The target was a type II toxin-antitoxin system HicA family toxin from Bacteria candidate phyla, possibly a single domain of it.

Target sequence: MSKLPRDVPGDQLIRALARAGWYQNHQVGSHVTLRHNEKPGKKLVIPVHPGRSLKPKILQRILREAELTIERPKELL

Starting nanobody (VHH) binder, numbered sequentially along the chain: QVQLQESGGGLVQAGGSLRLSCAASGRTYSITQMGWFRQAPGKEREFVATIIVKIGLTYYTDSVKGRFTISRDNAKNTVYLQMNSLKPDDTAVYYCAAARAVTLETDDEGRYNYWGQGTQVTVSS

Folding the sequences together gives this model.
Amino acid sequence: MSKLPRDVPGDQLIRALARAGWYQNHQVGSHVTLRHNEKPGKKLVIPVHPGRSLKPKILQRILREAELTIERPKELL
Amino acid sequence: QVQLQESGGGLVQAGGSLRLSCAASGRTYSITQMGWFRQAPGKEREFVATIIVKIGLTYYTDSVKGRFTISRDNAKNTVYLQMNSLKPDDTAVYYCAAARAVTLETDDEGRYNYWGQGTQVTVSS
């Protein structure tokens, strides 16, 4: 049975995404908005609740939205 | 497409340490996640650790938490597994694996697209 990872707090995820170029644009309540200079029009909204970790489905959605797959060059051989 | 080469295996006494390396070559820009699995004789291959390479998030199976550390050197396209406080139960062939897409089903072998040949780790009592 697959075991989904747990215990990733929102602030830890924000620090990890900073290593991929996502910076904090603003915060409304518990929700931090991140932007990326090379991805105009894209934003991520990360819930940050003291003492709580992100639910696995939320974490997975944020990672997918962050486009963490390394994109292939479009160069033809 | 992508080739993975493990190294660093060997024989070590219980309580000792080893550092495994997995060097990736080929179309390495397509790799988003790398991990380690292991297979002891007569047992199914099991998940050990994984890392999302671009952001450094890591996950471990429970039996190795606090003893093993996965890390990466993106400039060398290499992932390491530092194994401390080794036990005879850690004896296995260790396989490096890589995925094109990030997965939180970290122990699902089908999510990993590329596999190395394996390196033997033997922990004597």
């Amino acid at each position: 049975m697959s075991k989904l990872p747990r215990d990733v707090p929102g602030d830890q995820l924000i620090r990890a995404l900073a290593r991929a170029g996502w910076y904090q644009n603003h915060q409304v309540g518990s929700h931090v908005t991140l932007r990326h200079n090379e991805k105009p029009g894209k934003k991520l909204v990360i819930p940050v609740h003291p003492g709580r970790s992100l639910k696995p489905k939320i974490l997975q959605r944020i990672l997918r939205e962050a486009e963490l797959t390394i994109e292939r060059p479009k160069e033809l051989l | 497409q992508v080739q993975l080469q493990e190294s660093g295996g060997g024989l070590v006494q219980a309580g000792g340490s080893l550092r495994l390396s997995c060097a990736a070559s080929g179309r390495t820009y397509s790799i988003t996640q790398m991990g380690w699995f292991r297979q002891a004789p007569g047992k199914e291959r099991e998940f050990v650790a994984t890392i999302i390479v671009k952001i450094g998030l890591t996950y471990y199976t429970d039996s190795v938490k606090g003893r093993f550390t996965i890390s990466r050197d993106n400039a060398k396209n290499t992932v390491y597994l530092q194994m401390n406080s080794l036990k005879p139960d850690d004896t296995a062939v260790y396989y490096c694996a890589a995925a094109r897409a990030v997965t939180l089903e970290t122990d699902d072998e089908g999510r990993y697209n590329y596999w190395g040949q394996g390196t033997q780790v033997t922990v004597s009592s």

All structures and effects on binding described here were computed, and none has been tested by experiment.

For the first candidate, G to E at position 56 in the binder's CDR2, the model expected binding to rise. The starting design could not be placed on the target with any confidence. With the edit, E56 lay against R19 on a target helix and formed a salt bridge with it. Glycine has no side chain to offer an arginine, so the new charge pair plausibly helped settle the binder's position. This became the working design.

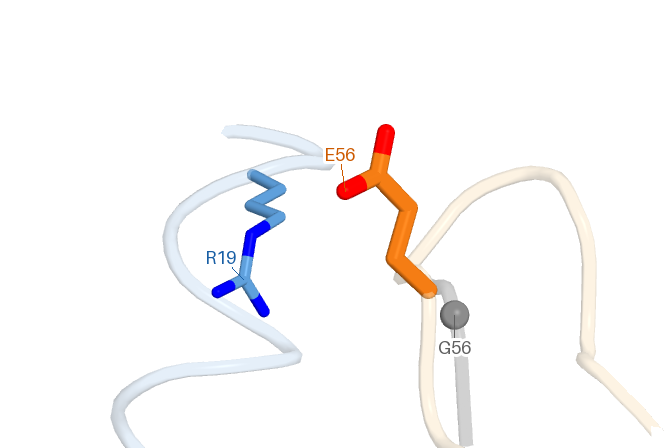
G to E at binder position 56 beside target R19, with the old side chain gray, the new one orange and target residues blue. The close-ups each come from a single predicted structure, whose polar contacts are dashed; only those that persist from model to model count as bonds in the text.

The next edit, Y to F at position 59 in CDR2, seemed to help predicted binding a great deal. Y59 had rested on the target's P5, and F59 kept that contact while also reaching the target's V8. The two side chains differ only by a hydroxyl, which suggested that this nonpolar stretch of loop was better suited to a plain aromatic ring. The edit was carried forward.

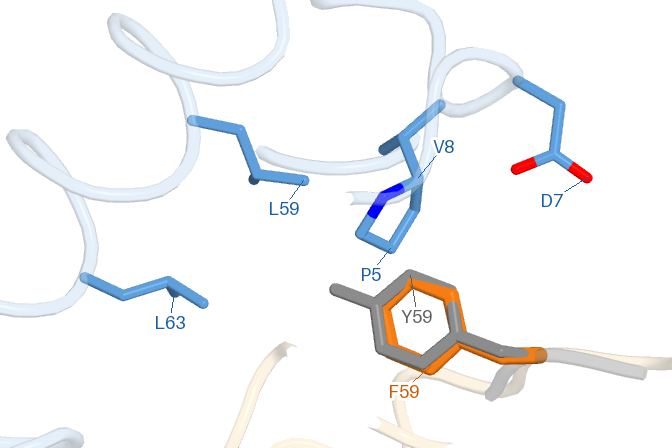
Y to F at binder position 59, with target P5, D7, V8, L59 and L63.

In terms of predicted binding, I to W at position 55 in CDR2 was a long step backward from the working design. I55 had sat against the target's A16, L17 and L68, whereas the tryptophan candidate had no reliable placement. Both residues are hydrophobic, so shape was the likelier problem: a broad, rigid indole probably could not fit where isoleucine did. I55 stayed.

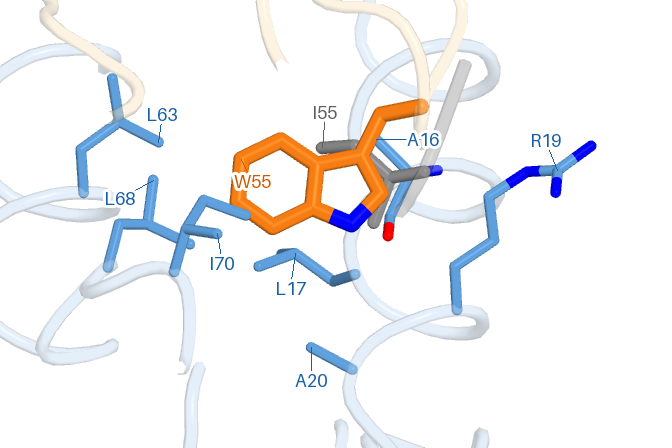
I to W at binder position 55, with target residues including A16, L17 and L68.

The calculations indicated that T to V at position 103 in CDR3 was about neutral toward complex formation. Neither residue made a consistent contact with the target, although the binder shifted its position. Binder Y29 and E105 picked up contacts with target P73 and L4, respectively, while binder K54 lost target L68 and binder V102 lost target T69. These gains and losses may have roughly cancelled, and the edit was not kept.

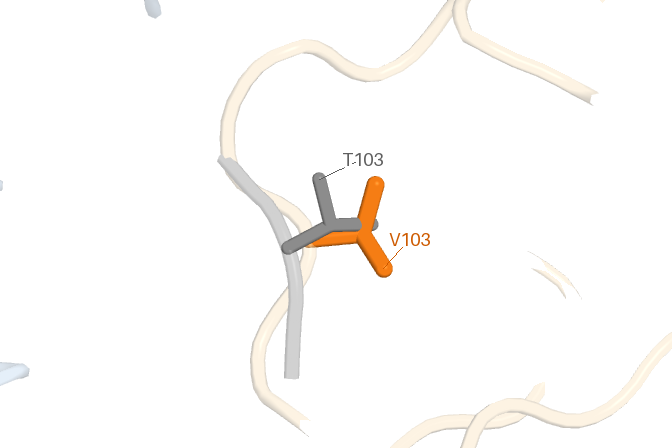
T to V at binder position 103, with no target residue near enough to draw.

The predicted effect of L to N at position 57 in CDR2 was strongly unfavorable for binding. L57 had lain along the target helix at Q12 and A16, and with asparagine there the model no longer settled on a complex. A shorter, polar amide would be a poor cover for an alanine methyl and the aliphatic part of a glutamine. The working design kept its leucine.

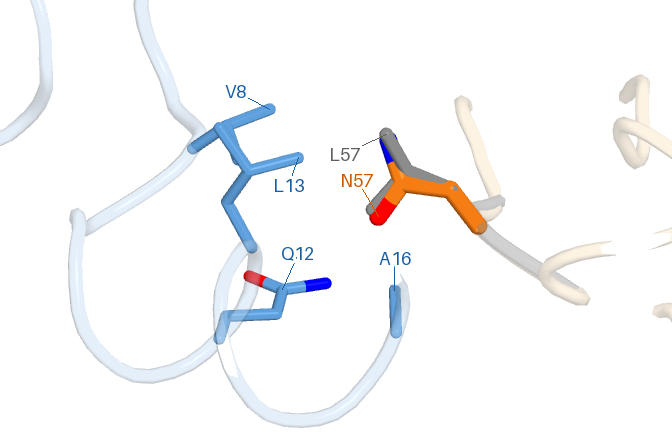
L to N at binder position 57, overlaid on the earlier design's pose, with target V8, Q12, L13 and A16.

The candidate with L to H at position 57 was predicted to be much less able to bind the target. Again the leucine's contacts with target Q12 and A16 gave way to an uncertain placement. Histidine has more bulk than asparagine, but it is flat and polar, so simply occupying the space was apparently not enough. It was set aside.

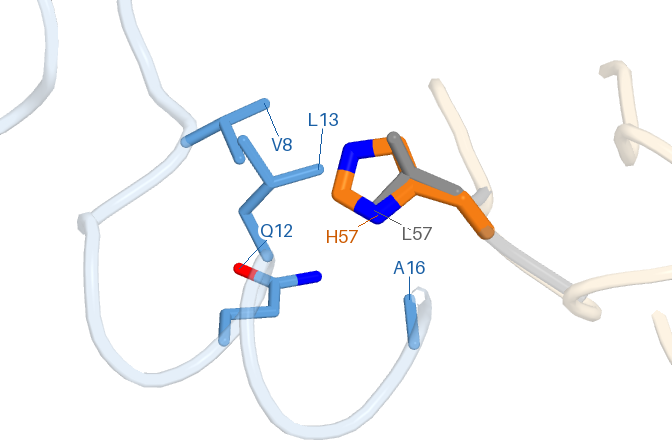
L to H at binder position 57, overlaid on the earlier design's pose, with target V8, Q12, L13 and A16.

For Y to V at position 29 in CDR1, the model expected binding to hold about level. Neither the tyrosine nor the valine engaged the target consistently, which fitted the small consequence of trading a large ring for a short branched side chain. The working design was unchanged.

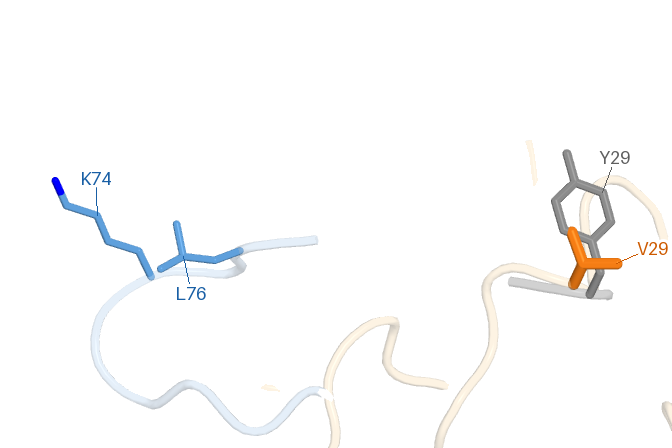
Y to V at binder position 29, with target K74 and L76.

Changing L to E at position 104 in CDR3 seemed to hurt predicted binding badly. L104 had nestled among the target's P5, L59, Q60 and L63, a largely hydrophobic site where a loop meets a helix. With glutamate, the binder could not be positioned reliably. Burying a carboxylate there would likely cost its hydration and return little, and the edit was dropped.

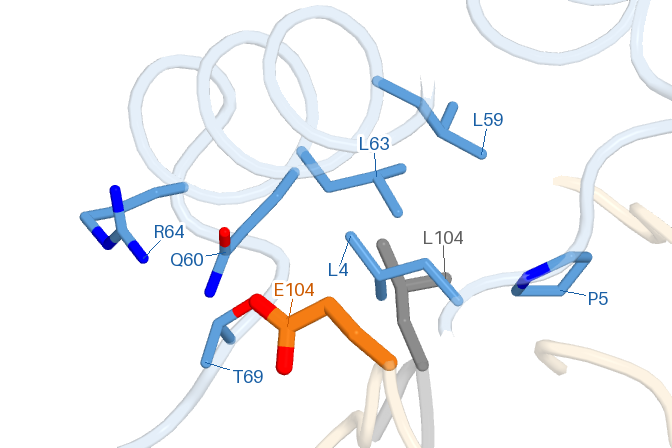
L to E at binder position 104, with target residues including P5, L59, Q60 and L63.

In terms of computed binding, V to R at position 102 in CDR3 was a large step backward. V102 had touched the target's L68 and T69. R102 lay against L68 and I70, hydrogen bonded to the backbone of T69, and made a backbone-to-backbone hydrogen bond with target E71. These contacts looked respectable and did not explain the result, though a long, charged side chain may have been costly to accommodate beside nonpolar residues. Valine was retained.

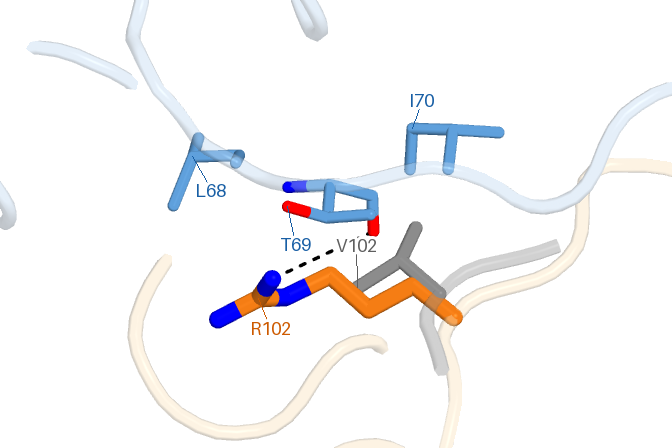
V to R at binder position 102, with target L68, T69 and I70.

The calculations indicated that D to L at position 107 in CDR3 strongly disfavored complex formation. D107 had sat against the target's S2 and hydrogen bonded to it, while L107 only grazed the target's M1. A leucine side chain cannot accept a hydrogen bond, and its slight nonpolar contact was probably no substitute at this polar spot near the target's N-terminus. D107 remained.

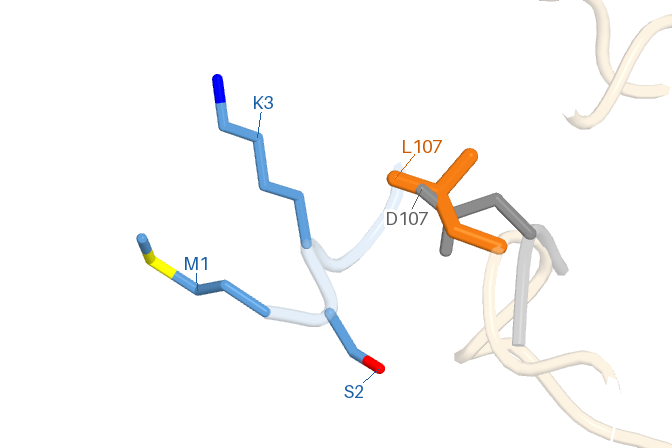
D to L at binder position 107, with target M1, S2 and K3.

The predicted effect of S to N at position 30 in CDR1 was essentially neutral for binding. One small polar residue replaced another, and neither had a lasting contact with the target. Like its neighbor at 29, this position appeared peripheral, and the edit was not adopted.

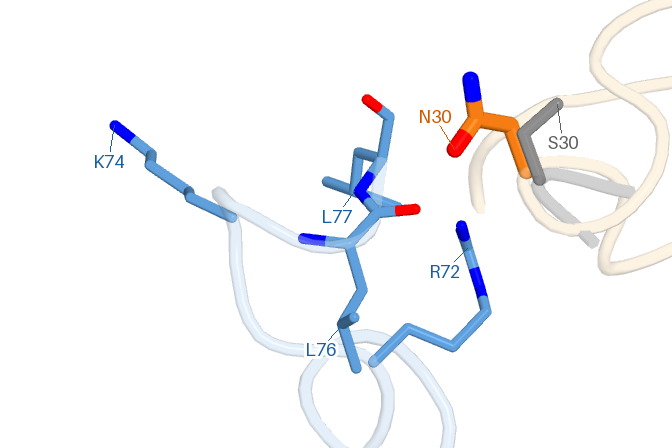
S to N at binder position 30, with target R72, K74, L76 and L77.

The candidate with T to L at position 106 in CDR3 was predicted to be better able to bind the target. T106 had made no persistent contact, whereas L106 reached the target's P5, already a partner of binder F59 and L104. A longer hydrophobic side chain plausibly filled out the cluster around that proline. Elsewhere, the binder's framework D62 gained a salt bridge with target K3, and binder A101 and E105 came against target T69 and K74, respectively, so the benefit may have been spread across the interface. This became the working design.

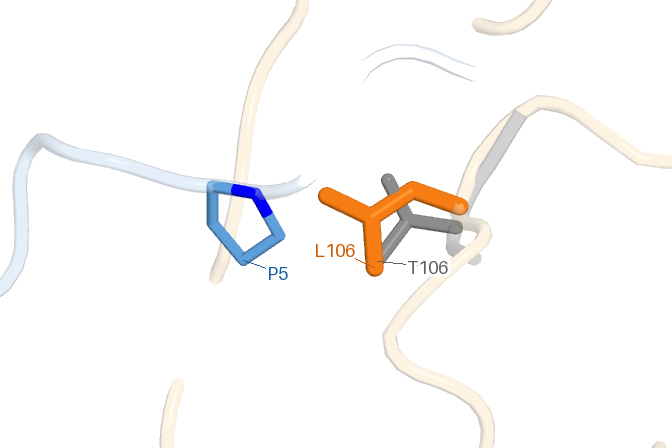
T to L at binder position 106, with target P5.

For R to Q at position 111 in CDR3, the model expected binding to fall. R111 had lain against the target's E71 and formed a salt bridge with it, despite being close to the like charge of target K74. Q111 held no regular contact. Binder D62 also lost its bridge to target K3, and binder A101 parted from target T69 and E71. The attraction to E71 apparently mattered more than any repulsion from K74, and the arginine stayed.

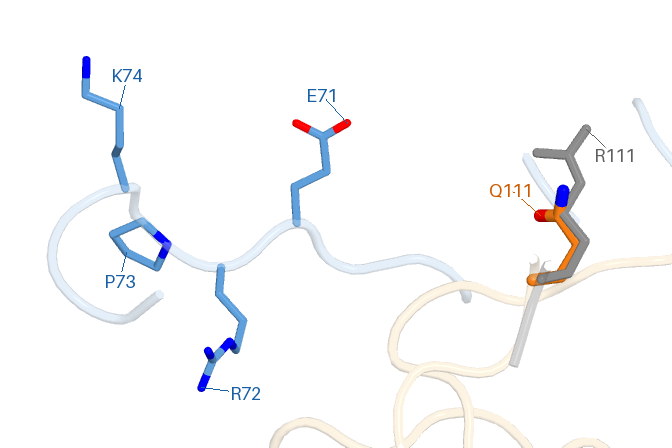
R to Q at binder position 111, with target E71, R72, P73 and K74.

The edit of L to Y at position 57 seemed to hurt predicted binding severely. In place of the leucine's fit against target Q12 and A16, the model gave no dependable arrangement of the two proteins. Tyrosine has ample nonpolar surface, so taken with asparagine and histidine, it suggested that the site needed leucine's compact aliphatic shape as well as its hydrophobicity. The edit was discarded.

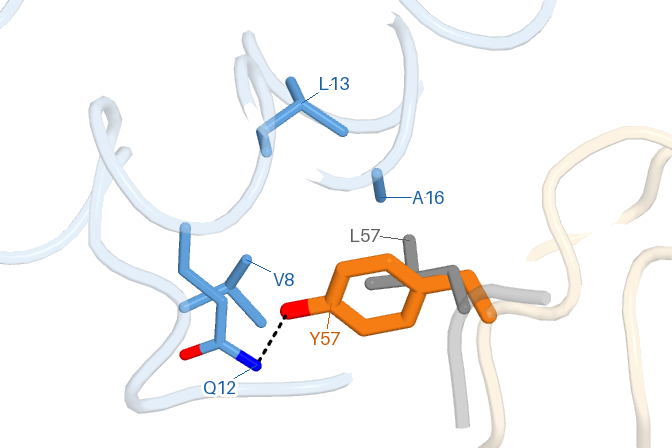
L to Y at binder position 57, with target V8, Q12, L13 and A16.

In terms of predicted binding, Y to F at position 29 was neither a gain nor a loss relative to the working design. Neither ring stayed in contact with the target. The same removal of a hydroxyl had mattered greatly at binder position 59, presumably because that ring lay in the interface. Y29 was left in place.

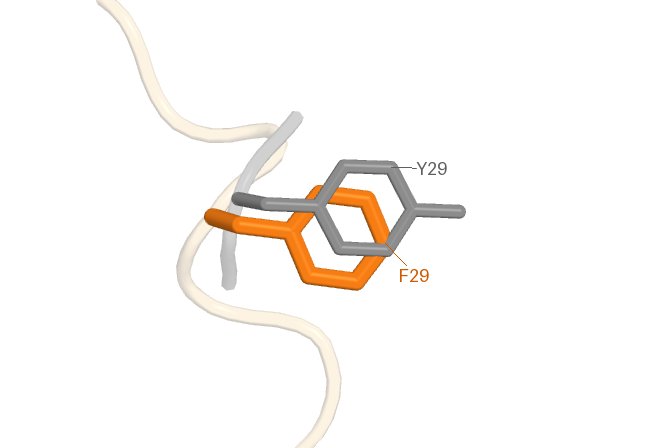
Y to F at binder position 29, with no target residue near enough to draw.

The calculations indicated that K to Q at position 54 in CDR2 disfavored complex formation. K54 had rested on the target's A20 and L68, while Q54 only brushed target R19 and A20. The bridge from binder D62 to target K3 and the contact of binder A101 with target T69 also went. Lysine had no salt bridge here, so its value may have come from its long aliphatic stem, which glutamine could not match. It was kept.

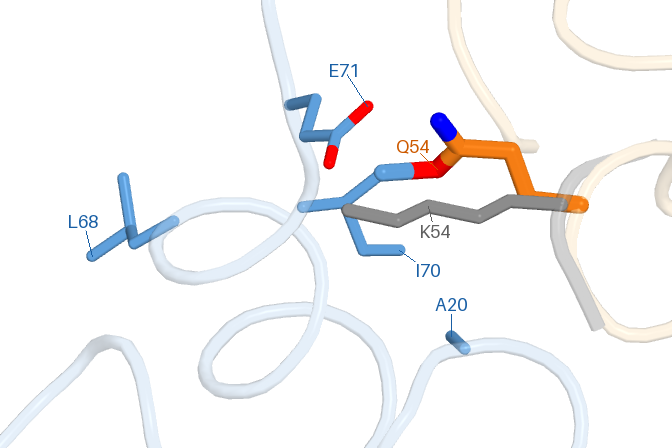
K to Q at binder position 54, with target A20, L68, I70 and E71.

When T to V at position 103 was tried again, now with L106 present, the predicted effect was unfavorable for binding. Position 103 still had no stable contact of its own. Binder L106 gained a backbone hydrogen bond with target K3, but binder V102 lost one with target E71, and binder L104 and E105 lost touch with target L59 and K74, respectively. The edit probably acted through the conformation of CDR3, which could explain why it was tolerated in one background and costly in another. T103 stayed.

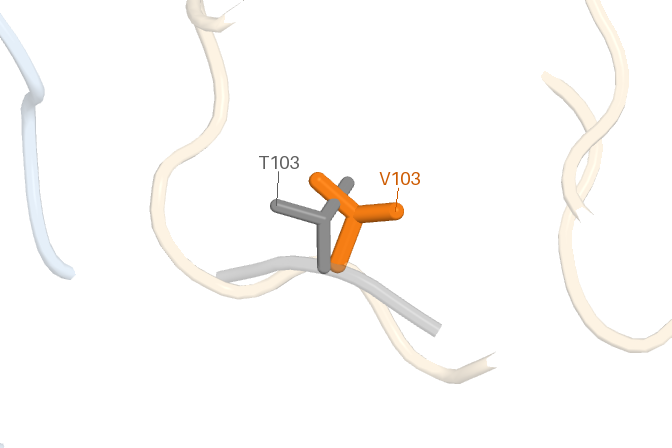
T to V at binder position 103, with no target residue within drawing range.

The candidate with R to D at position 111 was predicted to be far less able to bind the target. The salt bridge to target E71 disappeared, and D111 found no consistent partner, even with target K74 in the region. Binder A101 lost target T69, and binder V102 lost both its contact with target I70 and its backbone hydrogen bond to E71. Glutamine had only removed the positive charge, whereas aspartate reversed it, so repulsion from E71 could account for the larger penalty. The edit was rejected.

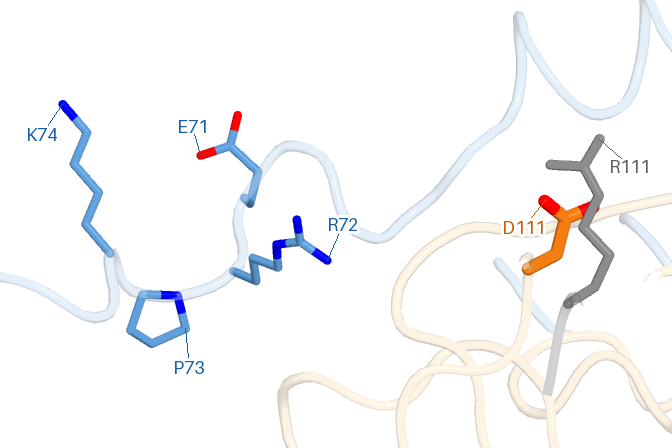
R to D at binder position 111, with target E71, R72, P73 and K74.

For L to H at position 57, repeated on the working design that now carried L106, the model expected binding to fall sharply. As before, leucine had contacted target Q12 and A16, and the histidine candidate could not be placed convincingly. The improvement in CDR3 evidently did not make up for a poor fit in CDR2, and L57 was retained.

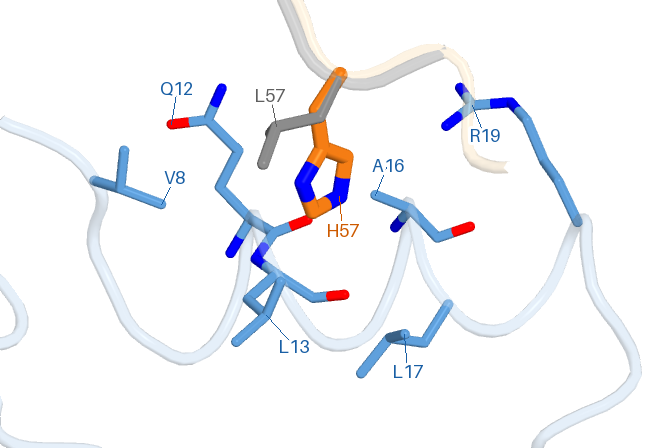
L to H at binder position 57, overlaid on the earlier design's pose, with target residues including Q12, L13 and A16.

The best design overall carried three edits: G to E at position 56, Y to F at position 59 and T to L at position 106. It was predicted to bind far better than the starting design, and its interface was modeled with confidence.

Its sequence was: QVQLQESGGGLVQAGGSLRLSCAASGRTYSITQMGWFRQAPGKEREFVATIIVKIELTFYTDSVKGRFTISRDNAKNTVYLQMNSLKPDDTAVYYCAAARAVTLELDDEGRYNYWGQGTQVTVSS

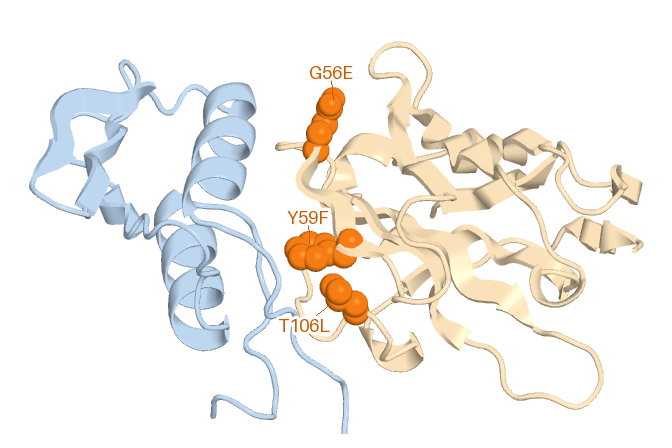
The whole final complex, with the target pale blue, the binder pale orange and the side chains that differ from the start as orange spheres.

Taken together, the predictions favored a binder that covered the target's nonpolar surfaces with well-fitted side chains from CDR2 and CDR3. The target helix bearing Q12, A16 and L17 was best met by the binder's aliphatic I55 and L57, with the long side chain of K54 lying on target A20 and L68. Around target P5, the preference was for binder F59, L104 and L106, with F59 extending to target V8 and L104 to target L59, Q60 and L63. The compact binder V102 suited the target loop from T69 to E71, where it also made backbone hydrogen bonds.

Around these contacts, the predictions favored matched polar partners: an acid at binder position 56 for target R19, a hydrogen-bonding side chain such as aspartate at 107 for target S2, and a positive charge at 111 for target E71. The final model also had salt bridges from binder D62, K65 and D108 to target K3, D7 and K74, respectively, although those binder positions were never edited.

The predictions argued against a bulky ring at binder position 55, polar or aromatic replacements at 57, glutamate at 104 and arginine at 102. They also disfavored glutamine at 54, leucine at 107, and removing or reversing the charge at 111. The edits at CDR1 positions 29 and 30 made little difference, but a residue without target contacts was not always free to change: once L106 was in place, threonine was preferred to valine at 103, probably for the sake of the loop's shape.